Q: What are the target and the starting design?

A: The target is a YokE-like PH domain-containing protein from unclassified Actinomycetes, possibly just one domain of it. The binder is a nanobody, numbered sequentially rather than by an antibody scheme. All structures and binding outcomes here are computed, not measured.

Q: Take these as the sequences.

Target: MNPLFFIFPTVEQGDTMVRGDSRIPFNHARLRLYTDETFLWGCTAQVETNLDGVLFFTDQRIIVAYYQKPSGVARFFWAKDEPINIRTFAFQFDDTTMRCQIDDLDVQISAEAFAGLLDWIQWNNIELQTQDAGESDAL

Starting nanobody: EVQLVESGGGLVQTGDSLRLSCAASGSVDGIDLMAWFRQAPGKQRELVARVDNDGSTLYADFAKVRFTISRDTAKQTVYLQMSSLRPEDTAVYYCAVKWQGISYWGQGTQVTVSS

Co-folded model of the target and the binder:
């Protein structure tokens, strides 16, 4: 069985994929990928306003990992049995930051990281859905 | 620096076939991805198909049966063979390449399918 070798792709903003304390949650999540799981895209994120973290996508799931002193924490969001365009993430944006909620977790990324995400989505035929059709079911 | 020259668009009838081509030029070696996108009036640009430098392809669902992407690496040219065209295929078709992490776009070629 080949070990998974992990190469973090460049976001269009250059060298800010993973910085500072975000390296701890990044490495923690990387070591927990399945052997048949492929890293696709990721970036540095702020989690719950003030925790340094990462947001990244694999061919099996969405992963948010963050540093919470004194130790790193990783939350794994499972999308294996559902299309990625179902409620696995919903993006809401204000003019100063690009925020999204993944389940009940608040994640913020830079505008440059978000532009890189949109570019990656276009090239990979990934559909993003708004949650406009499920209001009777959402209760 | 990458420059893209598209050709092959036009007005055709329902059921016709059409072949788009796009040549990449400039000081480019090792283009990673070549692709076709399309944008219909009032809609977002969407991927039609892409082809990697090893020949691996990815197709949108609407294109899987009727369209074929191919590339000629020696000419740095990408082709889209479209068959069984329908009025809903009417759009501006854009050539795109990804080289050294940067996306480059052509100016687009109009395809119009009349009933």
């Amino acid at each position: 069985m080949n070990p998974l070798f992990f190469i973090f792709p460049t976001v269009e903003q250059g060298d800010t994929m993973v910085r500072g304390d975000s390296r701890i949650p990044f490495n923690h999540a990387r070591l927990r990928l399945y052997t048949d799981e492929t890293f696709l895209w990721g970036c540095t994120a702020q989690v719950e306003t003030n925790l340094d973290g990462v947001l990244f996508f694999t061919d099996q799931r969405i992963i948010v990992a963050y540093y919470q002193k004194p130790s790193g924490v990783a939350r794994f969001f499972w999308a294996k049995d559902e299309p990625i365009n179902i409620r696995t993430f919903a993006f809401q944006f204000d003019d100063t930051t690009m925020r999204c909620q993944i389940d009940d977790l608040d994640v913020q990324i830079s505008a440059e990281a978000f532009a890189g995400l949109l570019d990656w989505i276009q090239w990979n035929n990934i559909e993003l859905q708004t949650q406009d059709a499920g209001e009777s079911d959402a209760l | 620096e990458v420059q893209l020259v598209e050709s092959g668009g036009g007005l055709v009838q329902t059921g016709d076939s059409l072949r788009l081509s796009c040549a990449a030029s400039g000081s480019v070696d090792g283009i990673d991805l070549m692709a076709w996108f399309r944008q219909a009036p009032g809609k977002q640009r969407e991927l039609v198909a892409r082809v990697d430098n090893d020949g691996s392809t990815l197709y949108a669902d609407f294109a899987k049966v009727r369209f074929t992407i191919s590339r000629d690496t020696a000419k740095q040219t990408v082709y889209l063979q479209m068959s069984s065209l329908r009025p809903e295929d009417t759009a501006v078709y854009y050539c795109a390449v990804k080289w050294q992490g940067i996306s480059y776009w052509g100016q687009g070629t109009q395809v119009t399918v009349s009933s």

How does the nanobody sit?

A: It gathers around the target's helical W123, which meets binder L33, A35, F37, A96 and K98. Binder R50 hydrogen-bonds to the W123 backbone and target N124, while binder S103 bonds to W123 and target D119. K98 also forms a salt bridge with D119. Framework residues L47 and F37 rest against target N125 and Q122, respectively, and binder L58 against N124.

Q: What does the first trial, R50M with A96F and K98W, do?

A: Computed binding goes down, and no reliable pose emerges. Methionine cannot supply R50's hydrogen bonds, and two aromatic rings in CDR3 may crowd target W123. Their separate effects are unknown.

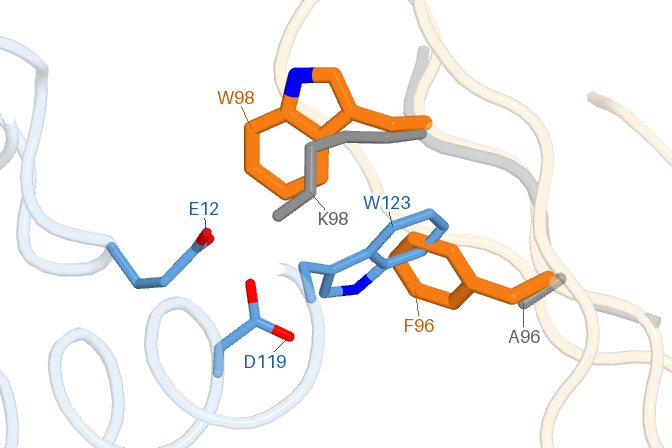
K98W and A96F overlaid on the earlier pose near target E12, D119 and W123, with old side chains gray, new ones orange and target residues blue. Only one of the repeated predictions is pictured each time, with dashes for its possible hydrogen bonds; the description keeps to bonds found in a majority of the models.

Q: What about K98M alone?

A: The modelled interface improves, making this the working design. Methionine gives up the salt bridge to target D119, keeps touching W123 and reaches target L40. The pose shifts: binder L33 also meets L40, while binder R50 settles against W123 and hydrogen-bonds to the target's D59 backbone. A flexible, uncharged chain seems to suit this hydrophobic patch better than lysine.

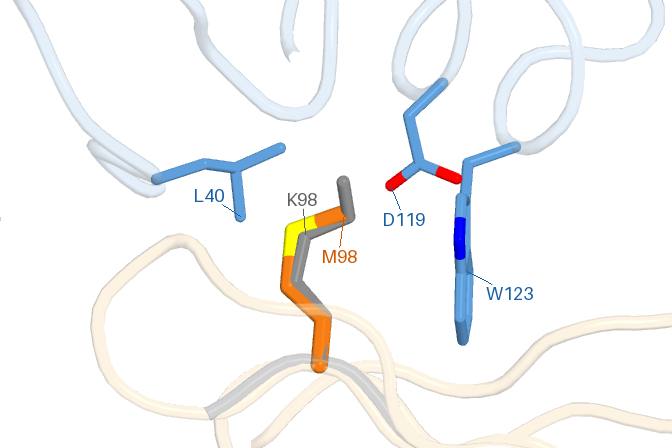
K98M near target L40, D119 and W123, with the old binder overlaid on the new pose.

Q: How do L33I, V97L and G101F fare together?

A: They bring a large predicted loss, with no dependable placement. Binder L33 lies against target L40 and W123, V97 grazes W123, and G101 grazes target L40 and W41. A ring replacing glycine may not fit, but the branched isoleucine could also be responsible.

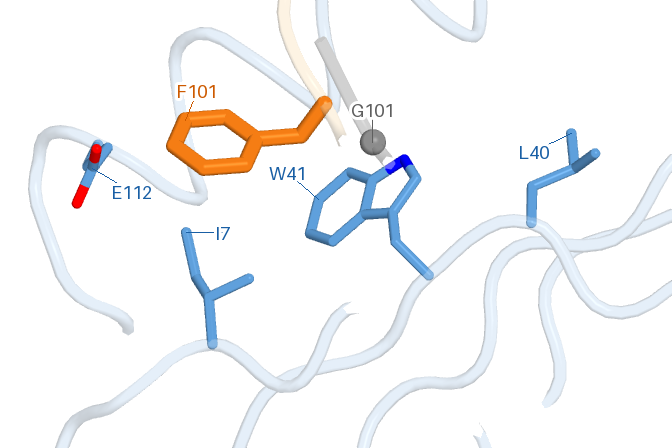
G101F near target I7, L40, W41 and E112.

Q: And L33K?

A: The modelled interaction gets weaker, and the pose becomes uncertain. This CDR1 leucine covers target L40 and W123, where burying a charged amine is probably costly.

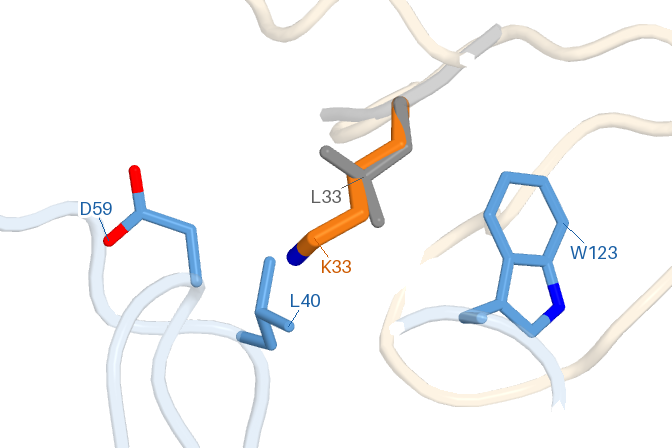
L33K overlaid on the earlier pose near target L40, D59 and W123.

Q: What comes of N53R, V97E and Q100R?

A: Computed binding goes up, and all three changes enter the working design. Binder positions 53 and 97 still only brush target T38 and W123, respectively. In CDR3, Q100 skims target P9, whereas the longer arginine lies against T10 in the same loop. Binder R50 also gains side-by-side contact with target D59. This trial cannot divide the credit.

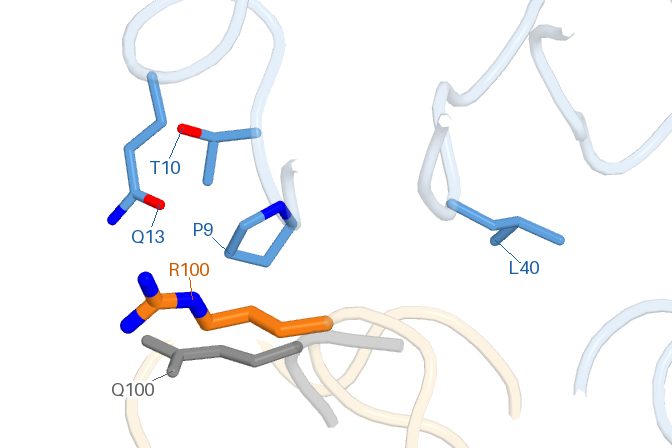
Q100R near target P9, T10, Q13 and L40.

Q: Does L58I make a difference?

A: Computed binding is essentially unchanged, so L58 stays. This CDR2 position trades contact with target N124 for target K80, and binder R50 no longer rests against target D59. The exchange appears roughly even.

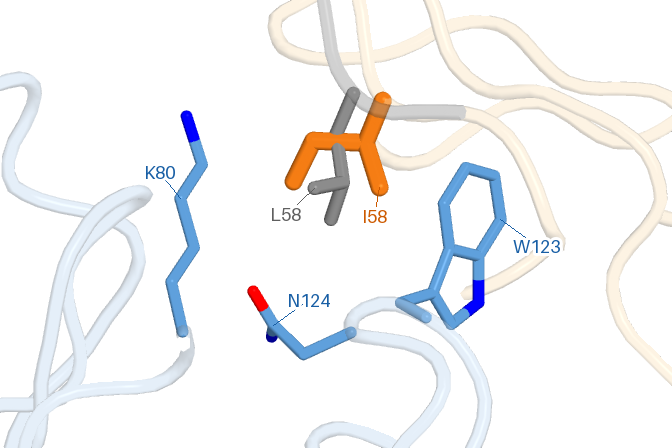
L58I near target K80, W123 and N124.

Q: What happens with R100W?

A: The modelled interface deteriorates sharply, leaving no trustworthy pose. Arginine lies along target T10, and a rigid, uncharged ring may be unable to reproduce the fit of that flexible chain.

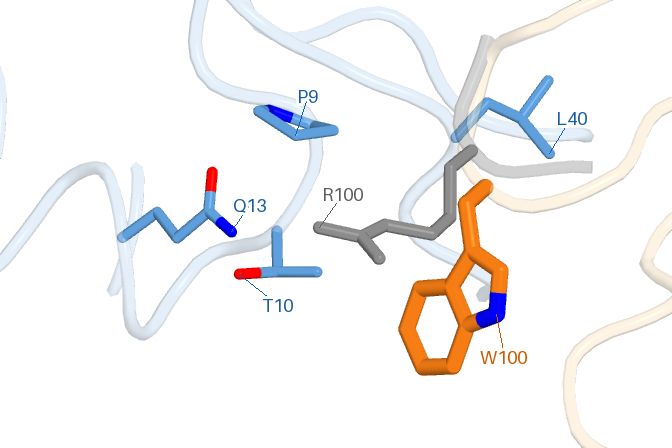
R100W near target P9, T10, Q13 and L40.

Q: How about D54G?

A: The modelled interaction holds about level, and the change is not kept. Binder D54 only grazes target D36, and glycine makes no lasting contact. Binder R50 stops leaning on target D59, apparently at little cost.

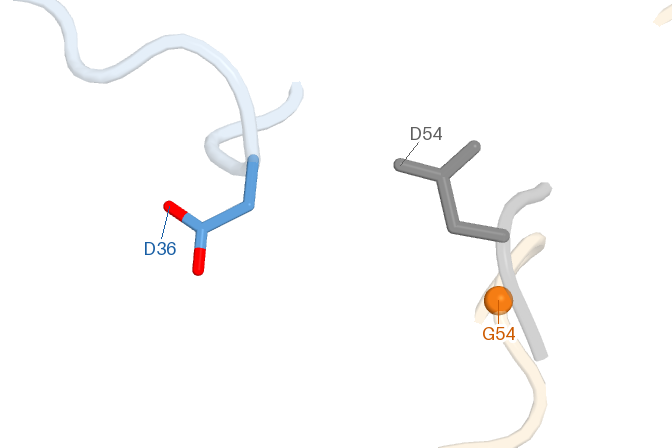
D54G near target D36.

Q: What does R100Q do?

A: It causes a large predicted loss, and the binder has no convincing placement. Restoring glutamine alone shows that this design depends on the arginine beside target T10. Since tryptophan also fares poorly, reach and positive charge may both matter, although no salt bridge is seen.

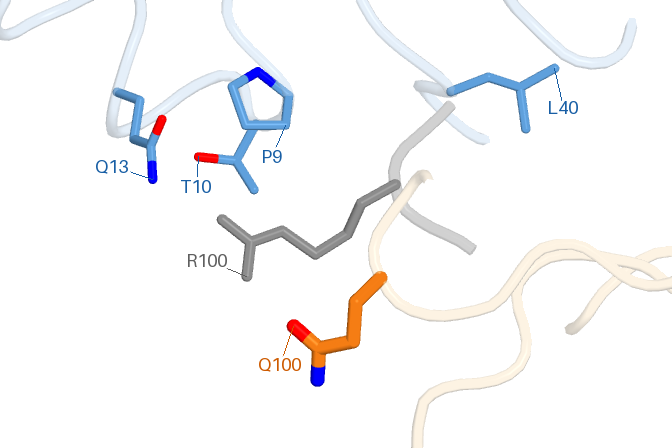
R100Q overlaid on the earlier pose near target P9, T10, Q13 and L40.

Q: What about D29T, D52N and S56R?

A: The modelled interaction gets stronger, and this becomes the working design. In CDR2, D52 puts a negative charge near target D59, whereas asparagine hydrogen-bonds to it. S56 has no stable contact, but arginine forms a salt bridge with D59, lies against target D36, and hydrogen-bonds to the D36 backbone and target T38. Binder position 29 stays out of contact. Better matching of these acidic loops is the likely reason, though no change is isolated.

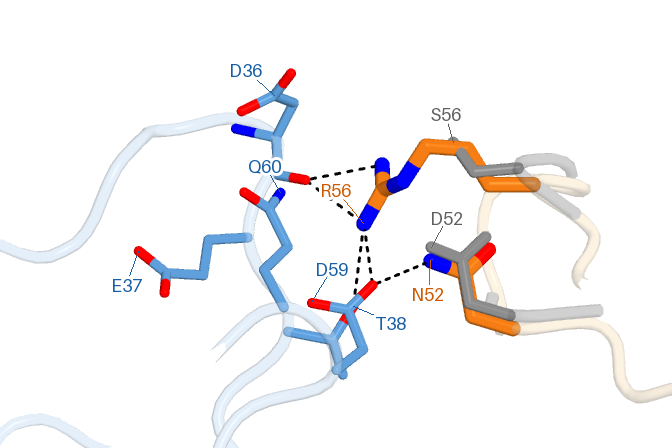
D52N and S56R near target D36, E37, T38, D59 and Q60.

Q: How does S103G fare?

A: Computed binding goes down steeply, with no reliable pose. This CDR3 serine hydrogen-bonds to target D119 and W123. Glycine removes the hydroxyl and may loosen the loop, suggesting that the small side chain is an anchor.

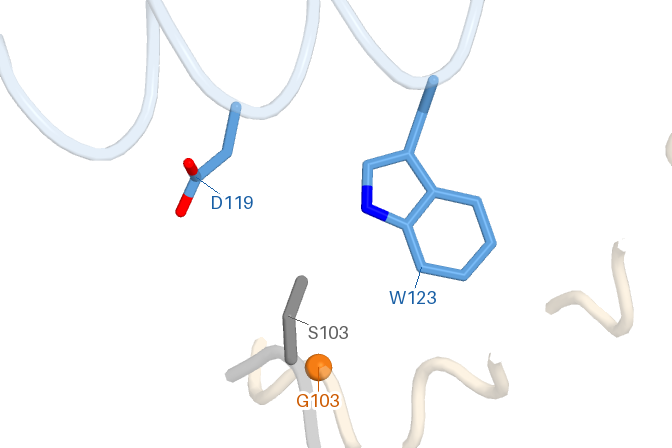
S103G near target D119 and W123.

Q: And L33I with R56H and G101R?

A: The result is a large predicted loss. Binder I33 still touches target L40 and W123, but H56 loses the arginine's network with target D36, T38 and D59. Binder R101 meets target I7 and W41 and forms a salt bridge with E112, yet loses glycine's backbone hydrogen bond to L40. The pose shifts, separating binder M98 from L40 and binder R100 from target T10. The new contacts apparently cannot compensate.

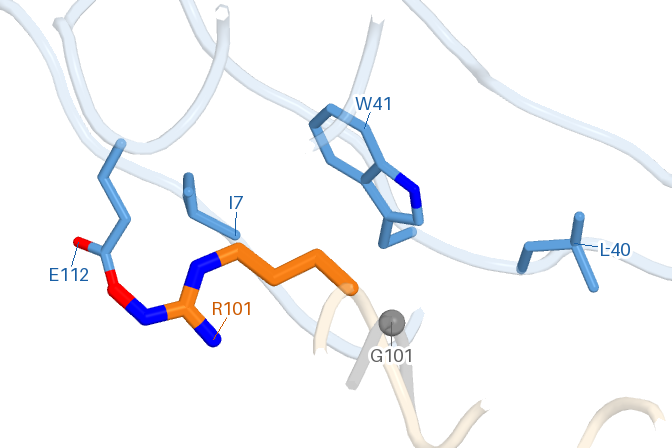
G101R near target I7, L40, W41 and E112.

Q: What does D54G do in the current working design?

A: Computed binding stays about the same, and D54 remains. Here the aspartate only brushes target T38, while glycine has no persistent contact, so the position seems peripheral.

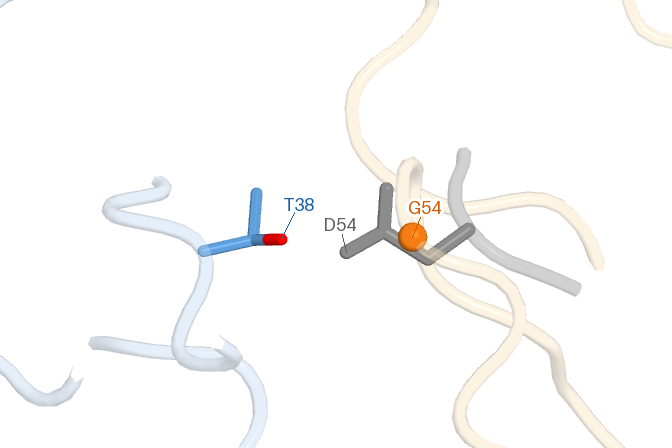
D54G near target T38.

Q: What follows from L33E, N52S and R100L?

A: The modelled interface deteriorates greatly, and no pose is dependable. Glutamate brings charge to the patch formed by target L40 and W123, serine may fall short of target D59, and leucine replaces the arginine lying along target P9 and T10. Any of these could contribute.

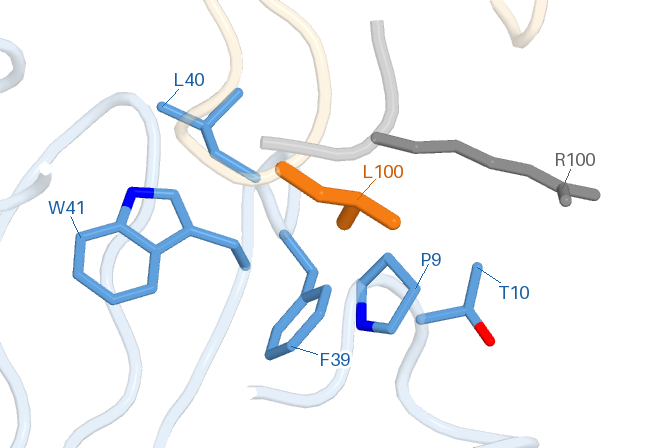
R100L overlaid on the earlier pose near target P9, T10, F39, L40 and W41.

Q: How about R53I, Y59G and M98D?

A: The modelled interaction gets much weaker, with the placement unresolved. Binder R53 only skims target T38, and binder Y59 makes no regular contact, though glycine there might disturb the fold. Aspartate at 98 is a natural suspect, putting a short, charged group where methionine meets target L40 and W123, but it is not tested alone.

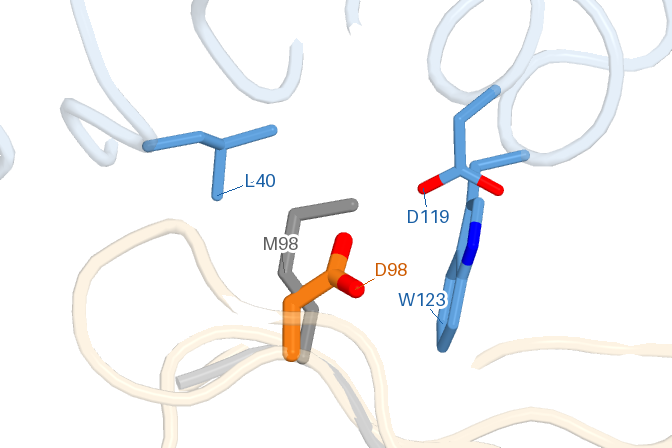
M98D overlaid on the earlier pose near target L40, D119 and W123.

Q: What does L33F do?

A: Computed binding goes down sharply. Phenylalanine keeps contact with target L40 and W123 and adds target D59, but binder M98 loses L40. The ring may crowd its neighbor, so fit seems to matter here as well as hydrophobicity.

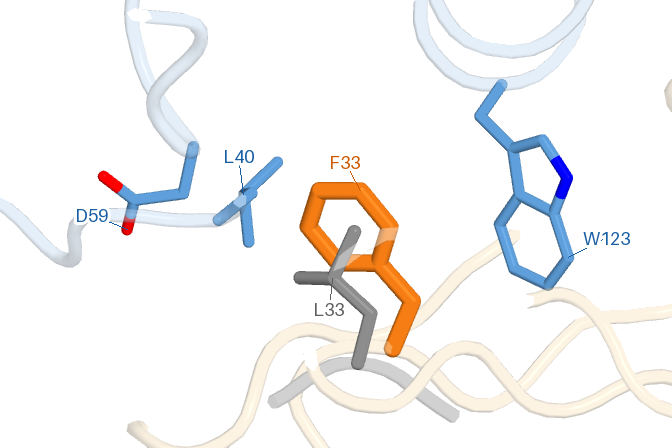
L33F near target L40, D59 and W123.

Q: And L33F combined with R56H and M98V?

A: This gives a large predicted loss and no credible pose. L33F is already unfavorable alone. Histidine probably cannot span target D36, T38 and D59 as arginine does, and valine lacks methionine's reach toward target L40 and W123, but their shares are unclear.

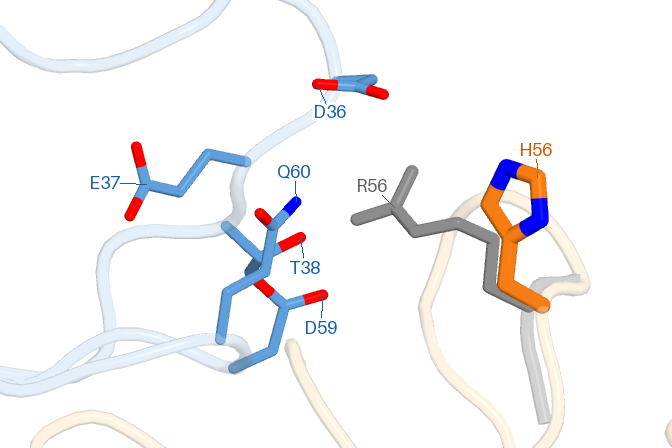
R56H overlaid on the earlier pose near target D36, E37, T38, D59 and Q60.

Q: Which design comes out best overall?

A: The one carrying D29T, D52N, N53R, S56R, V97E, K98M and Q100R. It shows a large predicted gain over the start, with moderate confidence in the modelled interface.

Its sequence is: EVQLVESGGGLVQTGDSLRLSCAASGSVTGIDLMAWFRQAPGKQRELVARVNRDGRTLYADFAKVRFTISRDTAKQTVYLQMSSLRPEDTAVYYCAEMWRGISYWGQGTQVTVSS

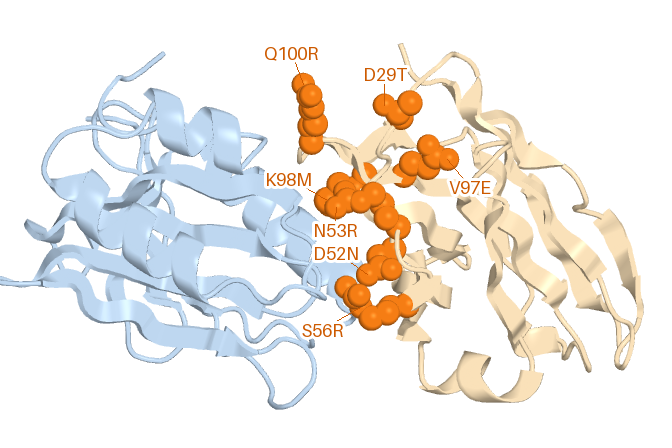
The whole final complex, with the target pale blue, the binder pale orange and side chains that differ from the start as orange spheres.

Q: What does this target want from a binder?

A: The predictions favor a snug hydrophobic surface against target W123 and L40: leucine at binder 33 and methionine at 98, with A35, F37 and A96 around W123. Polar anchors border it, with binder R50 bonding to target D59, W123 and N124, and binder S103 to D119 and W123.

For the acidic loops bearing target D36 and D59, the predictions favor neutral N52 and positive R56, supported as a group. In CDR3, they favor arginine at 100 along target P9 and T10, and the best design keeps G101, whose backbone bonds to L40. Binder 54 and 58 tolerate the changes tried.

The predictions argue against charge or an aromatic ring at binder 33, removing the hydroxyl at 103, and replacing R100. Less firmly, because the evidence comes from combined changes, they disfavor bulk at 96 and 101, an acid at 52 or 98, and a shorter side chain at 56.